# Side-chain replacements in a nanobody against a bacterial phosphatase domain

The surface this nanobody covers is made mostly of loops, with hydrophobic and aromatic side chains set among charged ones and helices contributing the rest. It belongs to a phosphotyrosine protein phosphatase I domain-containing protein from Eubacteriales.

Target sequence: MGPGLVRGKGVSMVLFVDINDICRAPLAAALYQRACGKPAYSAGVYADEGAALCKAVCPPLIGAHRSRQLSAAMLEKADDVWCVTAAIARHLAEEHPQQAHKIHAMADIEDPFGMGNEAYARCADEIRAQVEELP

Starting nanobody: QLQLVETGGGLVKPGGSLRLSCVVSGFPIEFRWMAWVRQAPGKELEWVSSILSFEGQIYYEDSVKGRFTISTDNAKNTLYLQMSSLKPEDTAVYYCARQEPGTSEYDYWGQGTQVTVSS

Predicted complex (target, then binder):
């Protein structure tokens, strides 16, 4: 097989968004990358910058992640933005109307906080099922 | 500079009602899991209820379900606990607390407000 023609272009960015960027969104980004082979990133609408993943999330799947506060620049740069709940998508579309056309909601994925390891496992399974169906 | 201040405790007869308030400054409560936790005399801390108002998630300890209602007024940055059908077993100091994201621990607490249910 000869070398494929791979044209360089600006960084393509699929952005997943939750509240804190320590569980749902970073897991979604990791699972999307594994399922689709496309780069994906995450941010939170109200994150503490630089926080570690929550303990229940599997670090090897996600790697060395540090939470990011969502910025207008990230929304502008993203090709598509996937929010883990409709509430987040609505919030972002209202705050950033110029970007609303690329802001999408997943079927609501509840925050598994305080619900035990089984809740985190179910959350991960739901995220996996949904991200495998994304374009 | 984070501050949680509970009010609304008092003495009430069995079957009565009280509404606790927790005024929060230093962070918006809408985006955080907020909780009520109580401690009866000589007993361990007991989780009562939690809310993540931004996404509409609310949970209650079994013994208070149907009697207590947690809510927020996000514009006033205030957490509430409406307590009805109070029993002597509900006698405790009630604390407002912020849950640390990603853990089962609380990183900020109020000073507590005393609720006493007695004849």
């Amino acid at each position: 097989m000869g070398p494929g023609l791979v044209r360089g272009k600006g960084v393509s960015m699929v952005l997943f968004v939750d509240i804190n960027d320590i569980c749902r969104a970073p897991l979604a980004a990791a699972l999307y990358q594994r399922a689709c082979g496309k780069p994906a990133y995450s941010a939170g609408v109200y994150a503490d910058e630089g926080a570690a993943l929550c303990k229940a999330v599997c670090p090897p799947l996600i790697g060395a992640h540090r939470s990011r506060q969502l910025s207008a620049a990230m929304l502008e740069k993203a090709d598509d933005v996937w929010c883990v709940t409709a509430a987040i998508a609505r919030h972002l579309a209202e705050e950033h109307p110029q970007q609303a056309h690329k802001i999408h909601a997943m079927a609501d994925i509840e925050d598994p906080f305080g619900m035990g390891n089984e809740a985190y496992a179910r959350c991960a399974d739901e995220i996996r099922a949904q991200v495998e169906e994304l374009p | 500079q984070l501050q949680l201040v509970e009010t609304g405790g008092g003495l009430v007869k069995p079957g009565g009602s009280l509404r606790l308030s927790c005024v929060v400054s230093g962070f918006p409560i809408e985006f955080r899991w907020m909780a009520w936790v109580r401690q009866a005399p000589g007993k361990e801390l007991e989780w009562v209820s939690s809310i993540l108002s931004f996404e509409g998630q609310i949970y209650y300890e079994d013994s208070v379900k149907g009697r207590f209602t947690i809510s927020t007024d996000n514009a006033k940055n205030t957490l509430y606990l409406q307590m009805s059908s109070l029993k002597p077993e509900d006698t405790a100091v009630y604390y407002c607390a912020r849950q640390e994201p990603g853990t089962s621990e609380y990183d900020y607490w109020g000073q507590g407000t005393q609720v006493t249910v007695s004849s």

All structures and binding changes here are computed, and none is measured. Residues are numbered sequentially along each chain, not by an antibody scheme. Each variant is built on the template, meaning the best design so far, and compared with it.

1. Ser104Pro replaces a serine in the binder's CDR3 loop that only grazes target Phe113. It is likely a large setback. The variant has no reliably predicted position on the target. So faint a contact hardly explains that, but proline may force the loop into an unsuitable shape.

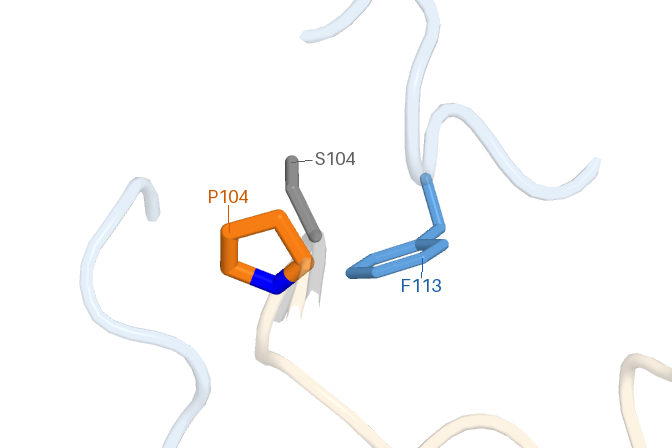
Ser104Pro beside target Phe113, with the old side chain gray, the new one orange and the target's residues blue. In every panel, a dashed line is a polar contact in that particular model; the description keeps to bonds found in a majority of the models.

2. Trp33Gly removes a CDR1 side chain that hydrogen-bonds to target Asp111 and rests against both Asp111 and Phe113. The predicted call is sharply reduced binding. No trustworthy complex emerges, probably because glycine has no side chain with which to reach this target loop.

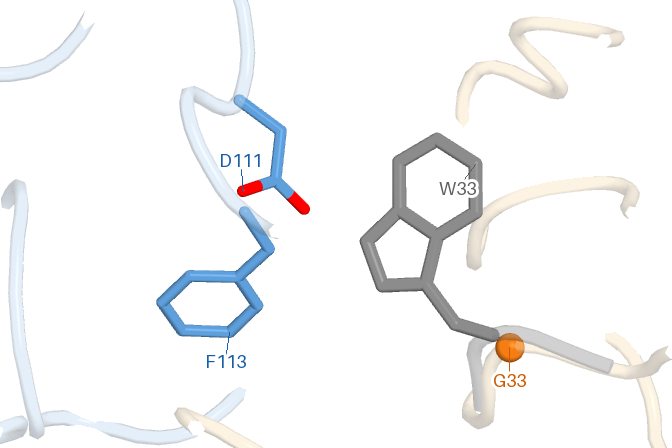
Trp33Gly with target Asp111 and Phe113.

3. Glu55Phe changes a CDR2 glutamate that forms a salt bridge with target Arg24, hydrogen-bonds to Thr85 and touches Ile19, while lying near the like charge of Asp111. Judged against the template, it confers greatly diminished predicted binding. Its placement is uncertain. Losing the salt bridge and hydrogen bond plausibly outweighs any relief from repulsion.

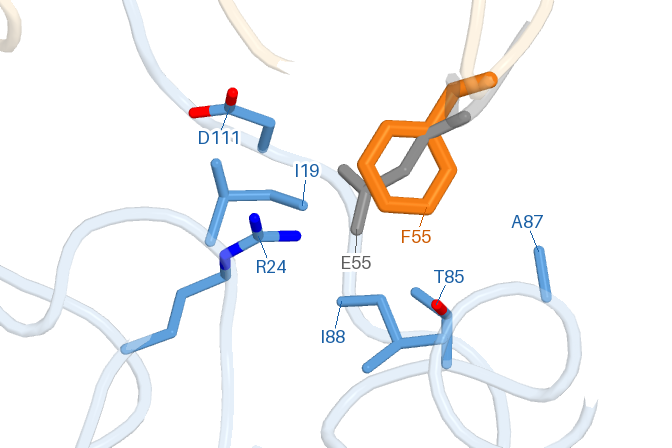
Glu55Phe among target Ile19, Arg24, Thr85 and Asp111.

4. Tyr59Phe takes the hydroxyl off a CDR2 ring that leans on target Met115. It is expected to leave the nanobody a far weaker binder. The model cannot settle on a bound arrangement. Phenylalanine could still reach the methionine, so that contact does not explain the loss, and the hydroxyl may have a polar role.

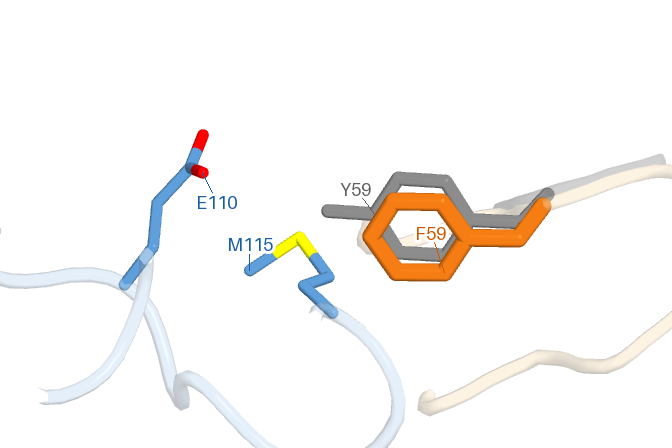
Tyr59Phe with target Glu110 and Met115.

5. Gln57Tyr alters a CDR2 glutamine that lies against target Glu110 and Asp111 and hydrogen-bonds to the Asp111 backbone. It is likely a major setback. No dependable docking is found, perhaps because a bulky ring fits this acidic stretch less well than a slim, flexible amide.

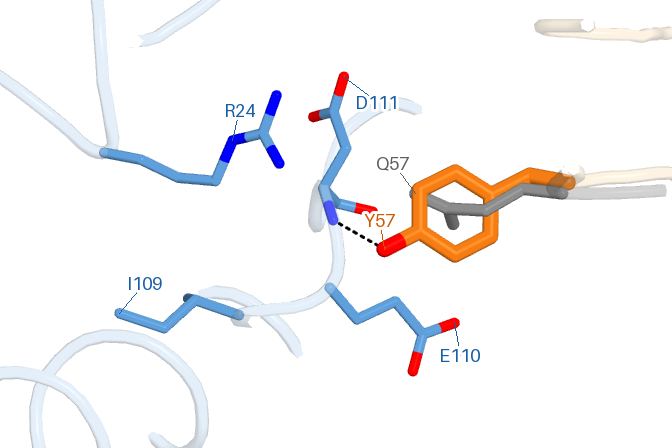
Gln57Tyr near target Arg24, Ile109, Glu110 and Asp111.

6. Arg32Lys exchanges one positive side chain for another in CDR1, where the arginine contacts target Tyr46 and forms a salt bridge with Asp48. The prediction is reduced binding. The new contacts cannot be read with confidence. Charge alone seems insufficient, and arginine's flat guanidinium group may be better at meeting a ring and a carboxylate together.

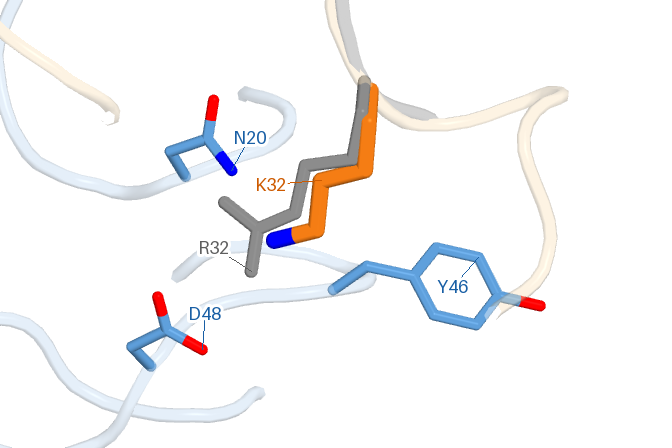
Arg32Lys with target Asn20, Tyr46 and Asp48.

7. Pro28Arg replaces a CDR1 proline that sits against target Tyr46. Compared with the template, it confers improved predicted binding and is carried forward. Arg28 keeps the contact and adds a hydrogen bond from its own backbone to Tyr46. Proline lacks a backbone NH, so restoring that donor may account for part of the gain.

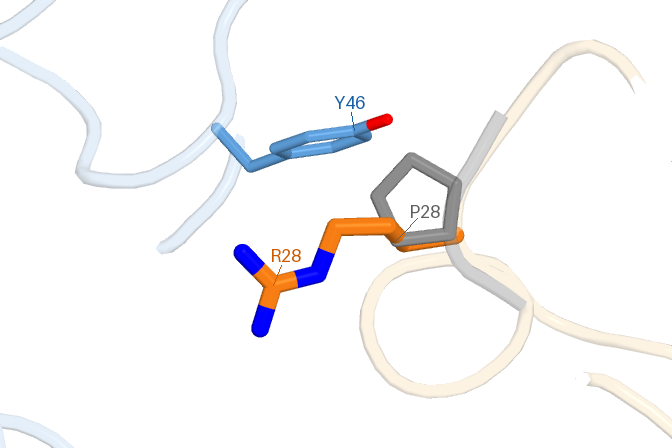
Pro28Arg beside target Tyr46.

8. Phe31Leu shrinks a CDR1 side chain nestled against target Ile19, Val45 and Tyr46. In the model, this leaves a much weaker binder. The variant finds no convincing position on the target, which suggests that leucine, although hydrophobic, cannot cover this patch as the broad ring does.

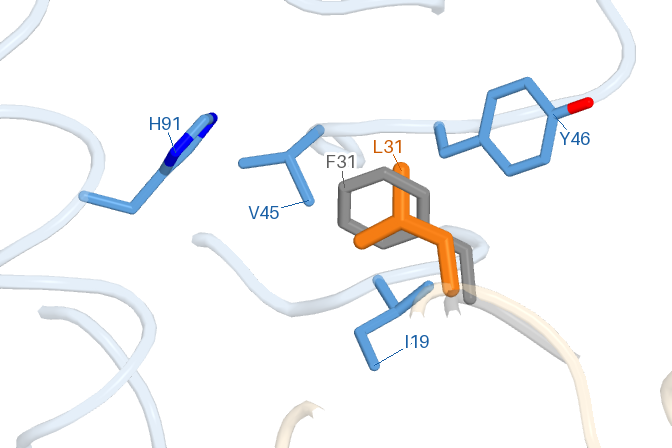
Phe31Leu with target Ile19, Val45, Tyr46 and His91.

9. Gln99Arg lengthens a CDR3 residue that, in the current template, just brushes target Phe113 and Gly114. It is likely an improvement, and it joins Arg28 in the template. Arg99 hydrogen-bonds to the Phe113 backbone and lies against Gly114, while binder Trp33 gains contact with target Met115. The extra reach probably brings a donor within range of the target's main chain.

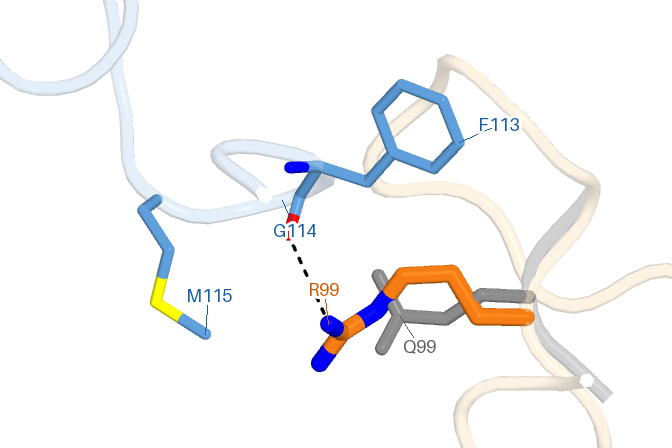
Gln99Arg alongside target Phe113, Gly114 and Met115.

10. Arg28Leu replaces the CDR1 arginine that touches target Tyr46 and bonds to it through the binder's backbone. The predicted call is reduced binding, so Arg28 stays. Leucine keeps both interactions, but elsewhere binder Trp33 and Tyr59 lose their hydrogen bonds to target Asp111 and Glu110, respectively. The local contacts do not explain arginine's advantage, although its charge may suit this acidic surface.

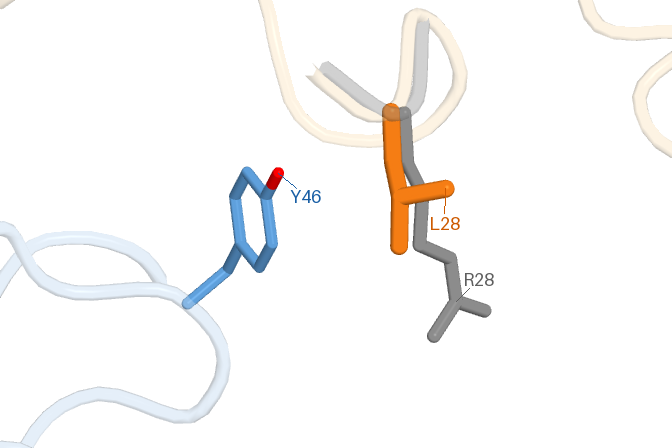
Arg28Leu beside target Tyr46.

11. Thr103Pro changes a CDR3 threonine in light contact with target Phe113, Gly114 and Tyr120. Against the template, it confers much poorer computed binding. The proline only skims target Lys55. Binder Arg99 and Pro101 gain some contact, but Phe31 loses target Val45 and Arg32 loses a hydrogen bond to target Asn20. A stiffer CDR3 may shift how the whole nanobody sits.

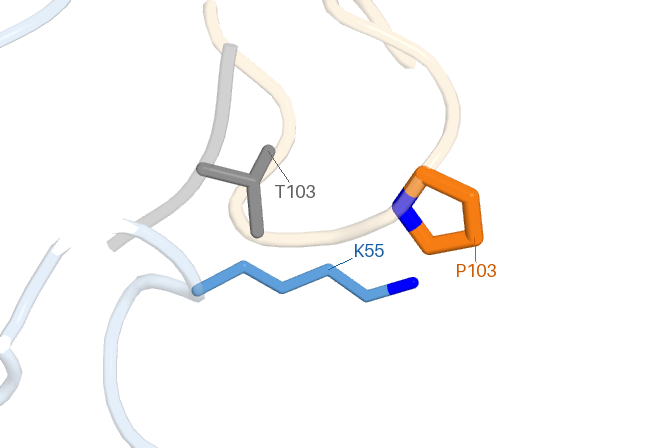
Thr103Pro near target Lys55, with the old binder laid onto the new pose.

12. Tyr59Arg replaces the CDR2 tyrosine, which in this template hydrogen-bonds to target Glu110 as well as touching Met115. It is predicted to leave a far weaker binder. Arg59 forms a salt bridge with Glu110 and still touches Met115, yet binder Arg32 and Arg99 lose their hydrogen bonds to target Asn20 and the Phe113 backbone. An attractive local charge pair apparently comes at the expense of the wider fit.

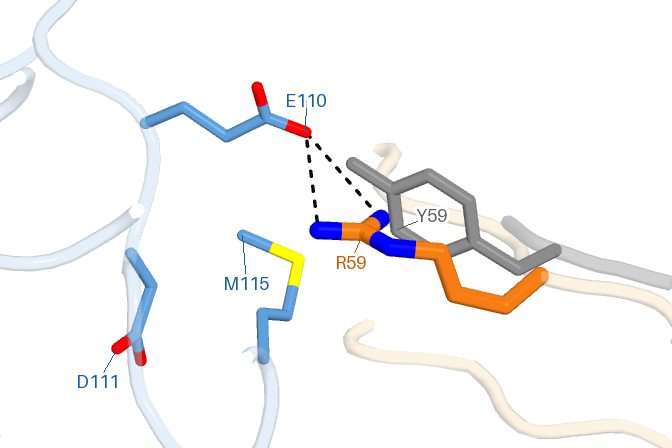
Tyr59Arg with target Glu110, Asp111 and Met115.

13. Pro101Ile alters a CDR3 proline that makes glancing contact with target Asn20, Ile22, Asp48 and Phe113. It is likely a large setback. Isoleucine settles against Ile22, but binder Arg32 loses its contact with target Tyr46 and its hydrogen bonds to Asn20 and the Tyr46 backbone. The proline may hold CDR3 in a shape that accommodates Arg32.

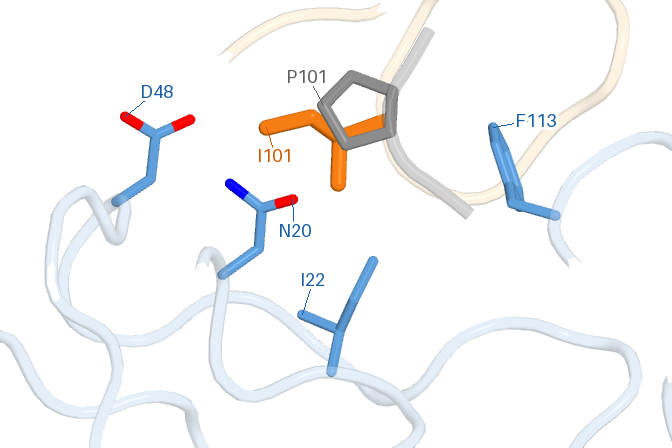
Pro101Ile among target Asn20, Ile22, Asp48 and Phe113.

14. Trp33Lys replaces the CDR1 tryptophan that hydrogen-bonds to target Asp111 and spreads across Asp111, Phe113 and Met115. The predicted call is enhanced binding, and the variant becomes the template. Lys33 forms a salt bridge with Asp111 and hydrogen-bonds to the backbones of Asp111 and Phe113. Binder Gln57 and Arg99 give up their own bonds to those backbones, though Arg99 now rests on Phe113. A charged amine seems to suit this oxygen-rich loop better than the large ring does.

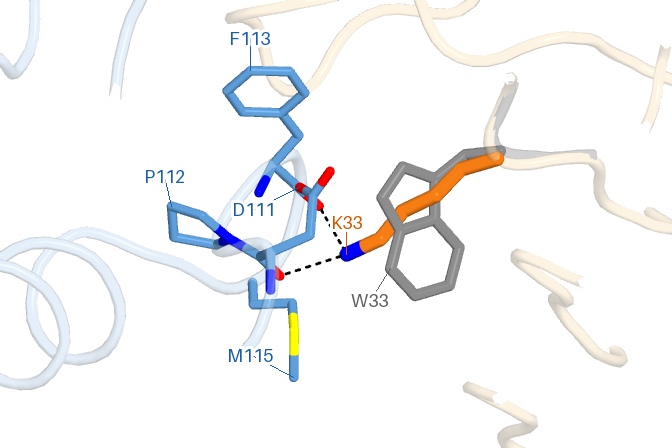
Trp33Lys with target Asp111, Pro112, Phe113 and Met115.

15. Gly102Arg adds a long side chain where CDR3 only just meets target Ile22, Cys54, Phe113 and Tyr120. Judged against the template, it confers greatly diminished predicted binding. Arg102 presses against Ile22 and Cys54, but binder Lys33 loses its salt bridge with target Asp111. Making room for the added bulk probably disturbs a more valuable interaction.

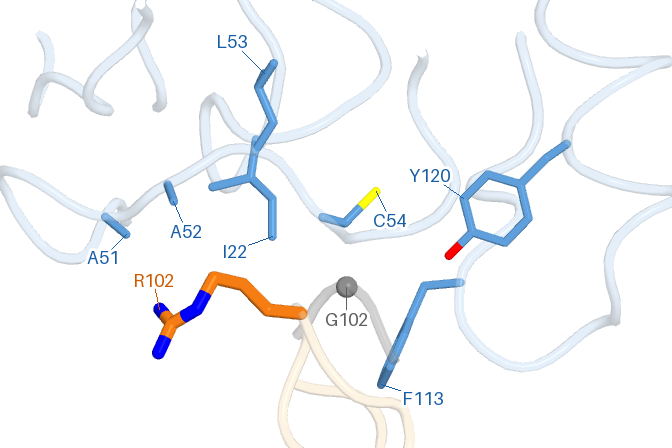
Gly102Arg near target Ile22, Cys54, Phe113 and Tyr120.

16. Phe31Ile puts a branched side chain in place of the CDR1 ring that covers target Ile19, Val45 and Tyr46. The nanobody is expected to be a much weaker binder. Ile31 retains only Tyr46, and binder Arg28 loses its hold on that tyrosine, while binder Phe54 picks up contacts with Val45 and Tyr46. As with leucine, a smaller aliphatic group seems unable to fill the space, and here the interface rearranges around it.

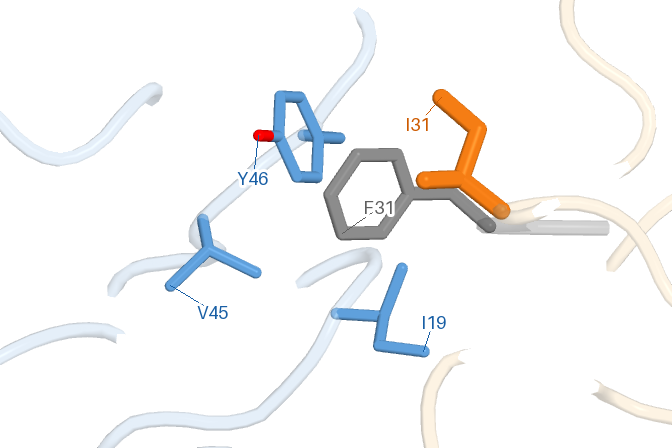
Phe31Ile with target Ile19, Val45 and Tyr46.

The best design overall is variant 14, which carries Pro28Arg + Trp33Lys + Gln99Arg. It is predicted to bind far better than the start, with a confidently modelled interface.

Final sequence: QLQLVETGGGLVKPGGSLRLSCVVSGFRIEFRKMAWVRQAPGKELEWVSSILSFEGQIYYEDSVKGRFTISTDNAKNTLYLQMSSLKPEDTAVYYCARREPGTSEYDYWGQGTQVTVSS

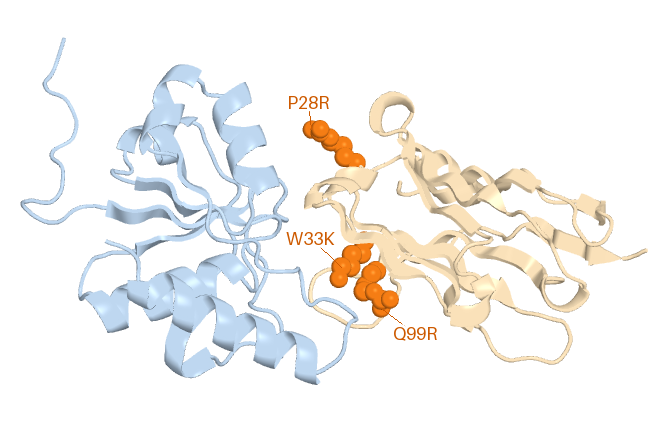
The whole final complex, with the target pale blue, the binder pale orange and the side chains that differ from the start as orange spheres.

The predictions favor a binder that grips the target's hydrophobic patch at Ile19, Val45 and Tyr46 while offering hydrogen-bond donors to its loop from Glu110 to Met115. At the patch, they prefer phenylalanine at binder position 31, with arginines at 28 and 32 against Tyr46 and the latter paired with target Asp48. Binder Leu52 and Phe54 also cover Ile19, though neither is varied here. Position 55 does better with glutamate, which meets target Arg24 and Thr85, than with a hydrophobic ring.

Along the acidic loop, the favored binder residues are lysine at 33 for target Asp111 and the nearby backbone, arginine at 99 against target Phe113 and Gly114, and tyrosine at 59, whose hydroxyl and ring suit target Glu110 and Met115. Glutamine is preferred to tyrosine at 57.

The predictions argue against trimming the ring at binder position 31, removing the side chain at 33, and reshaping CDR3 by replacing Pro101, enlarging Gly102 or putting proline at 103 or 104. A new contact needs to be weighed against the whole interface, since several variants gain one locally, lose others farther away and end up with weaker predicted binding.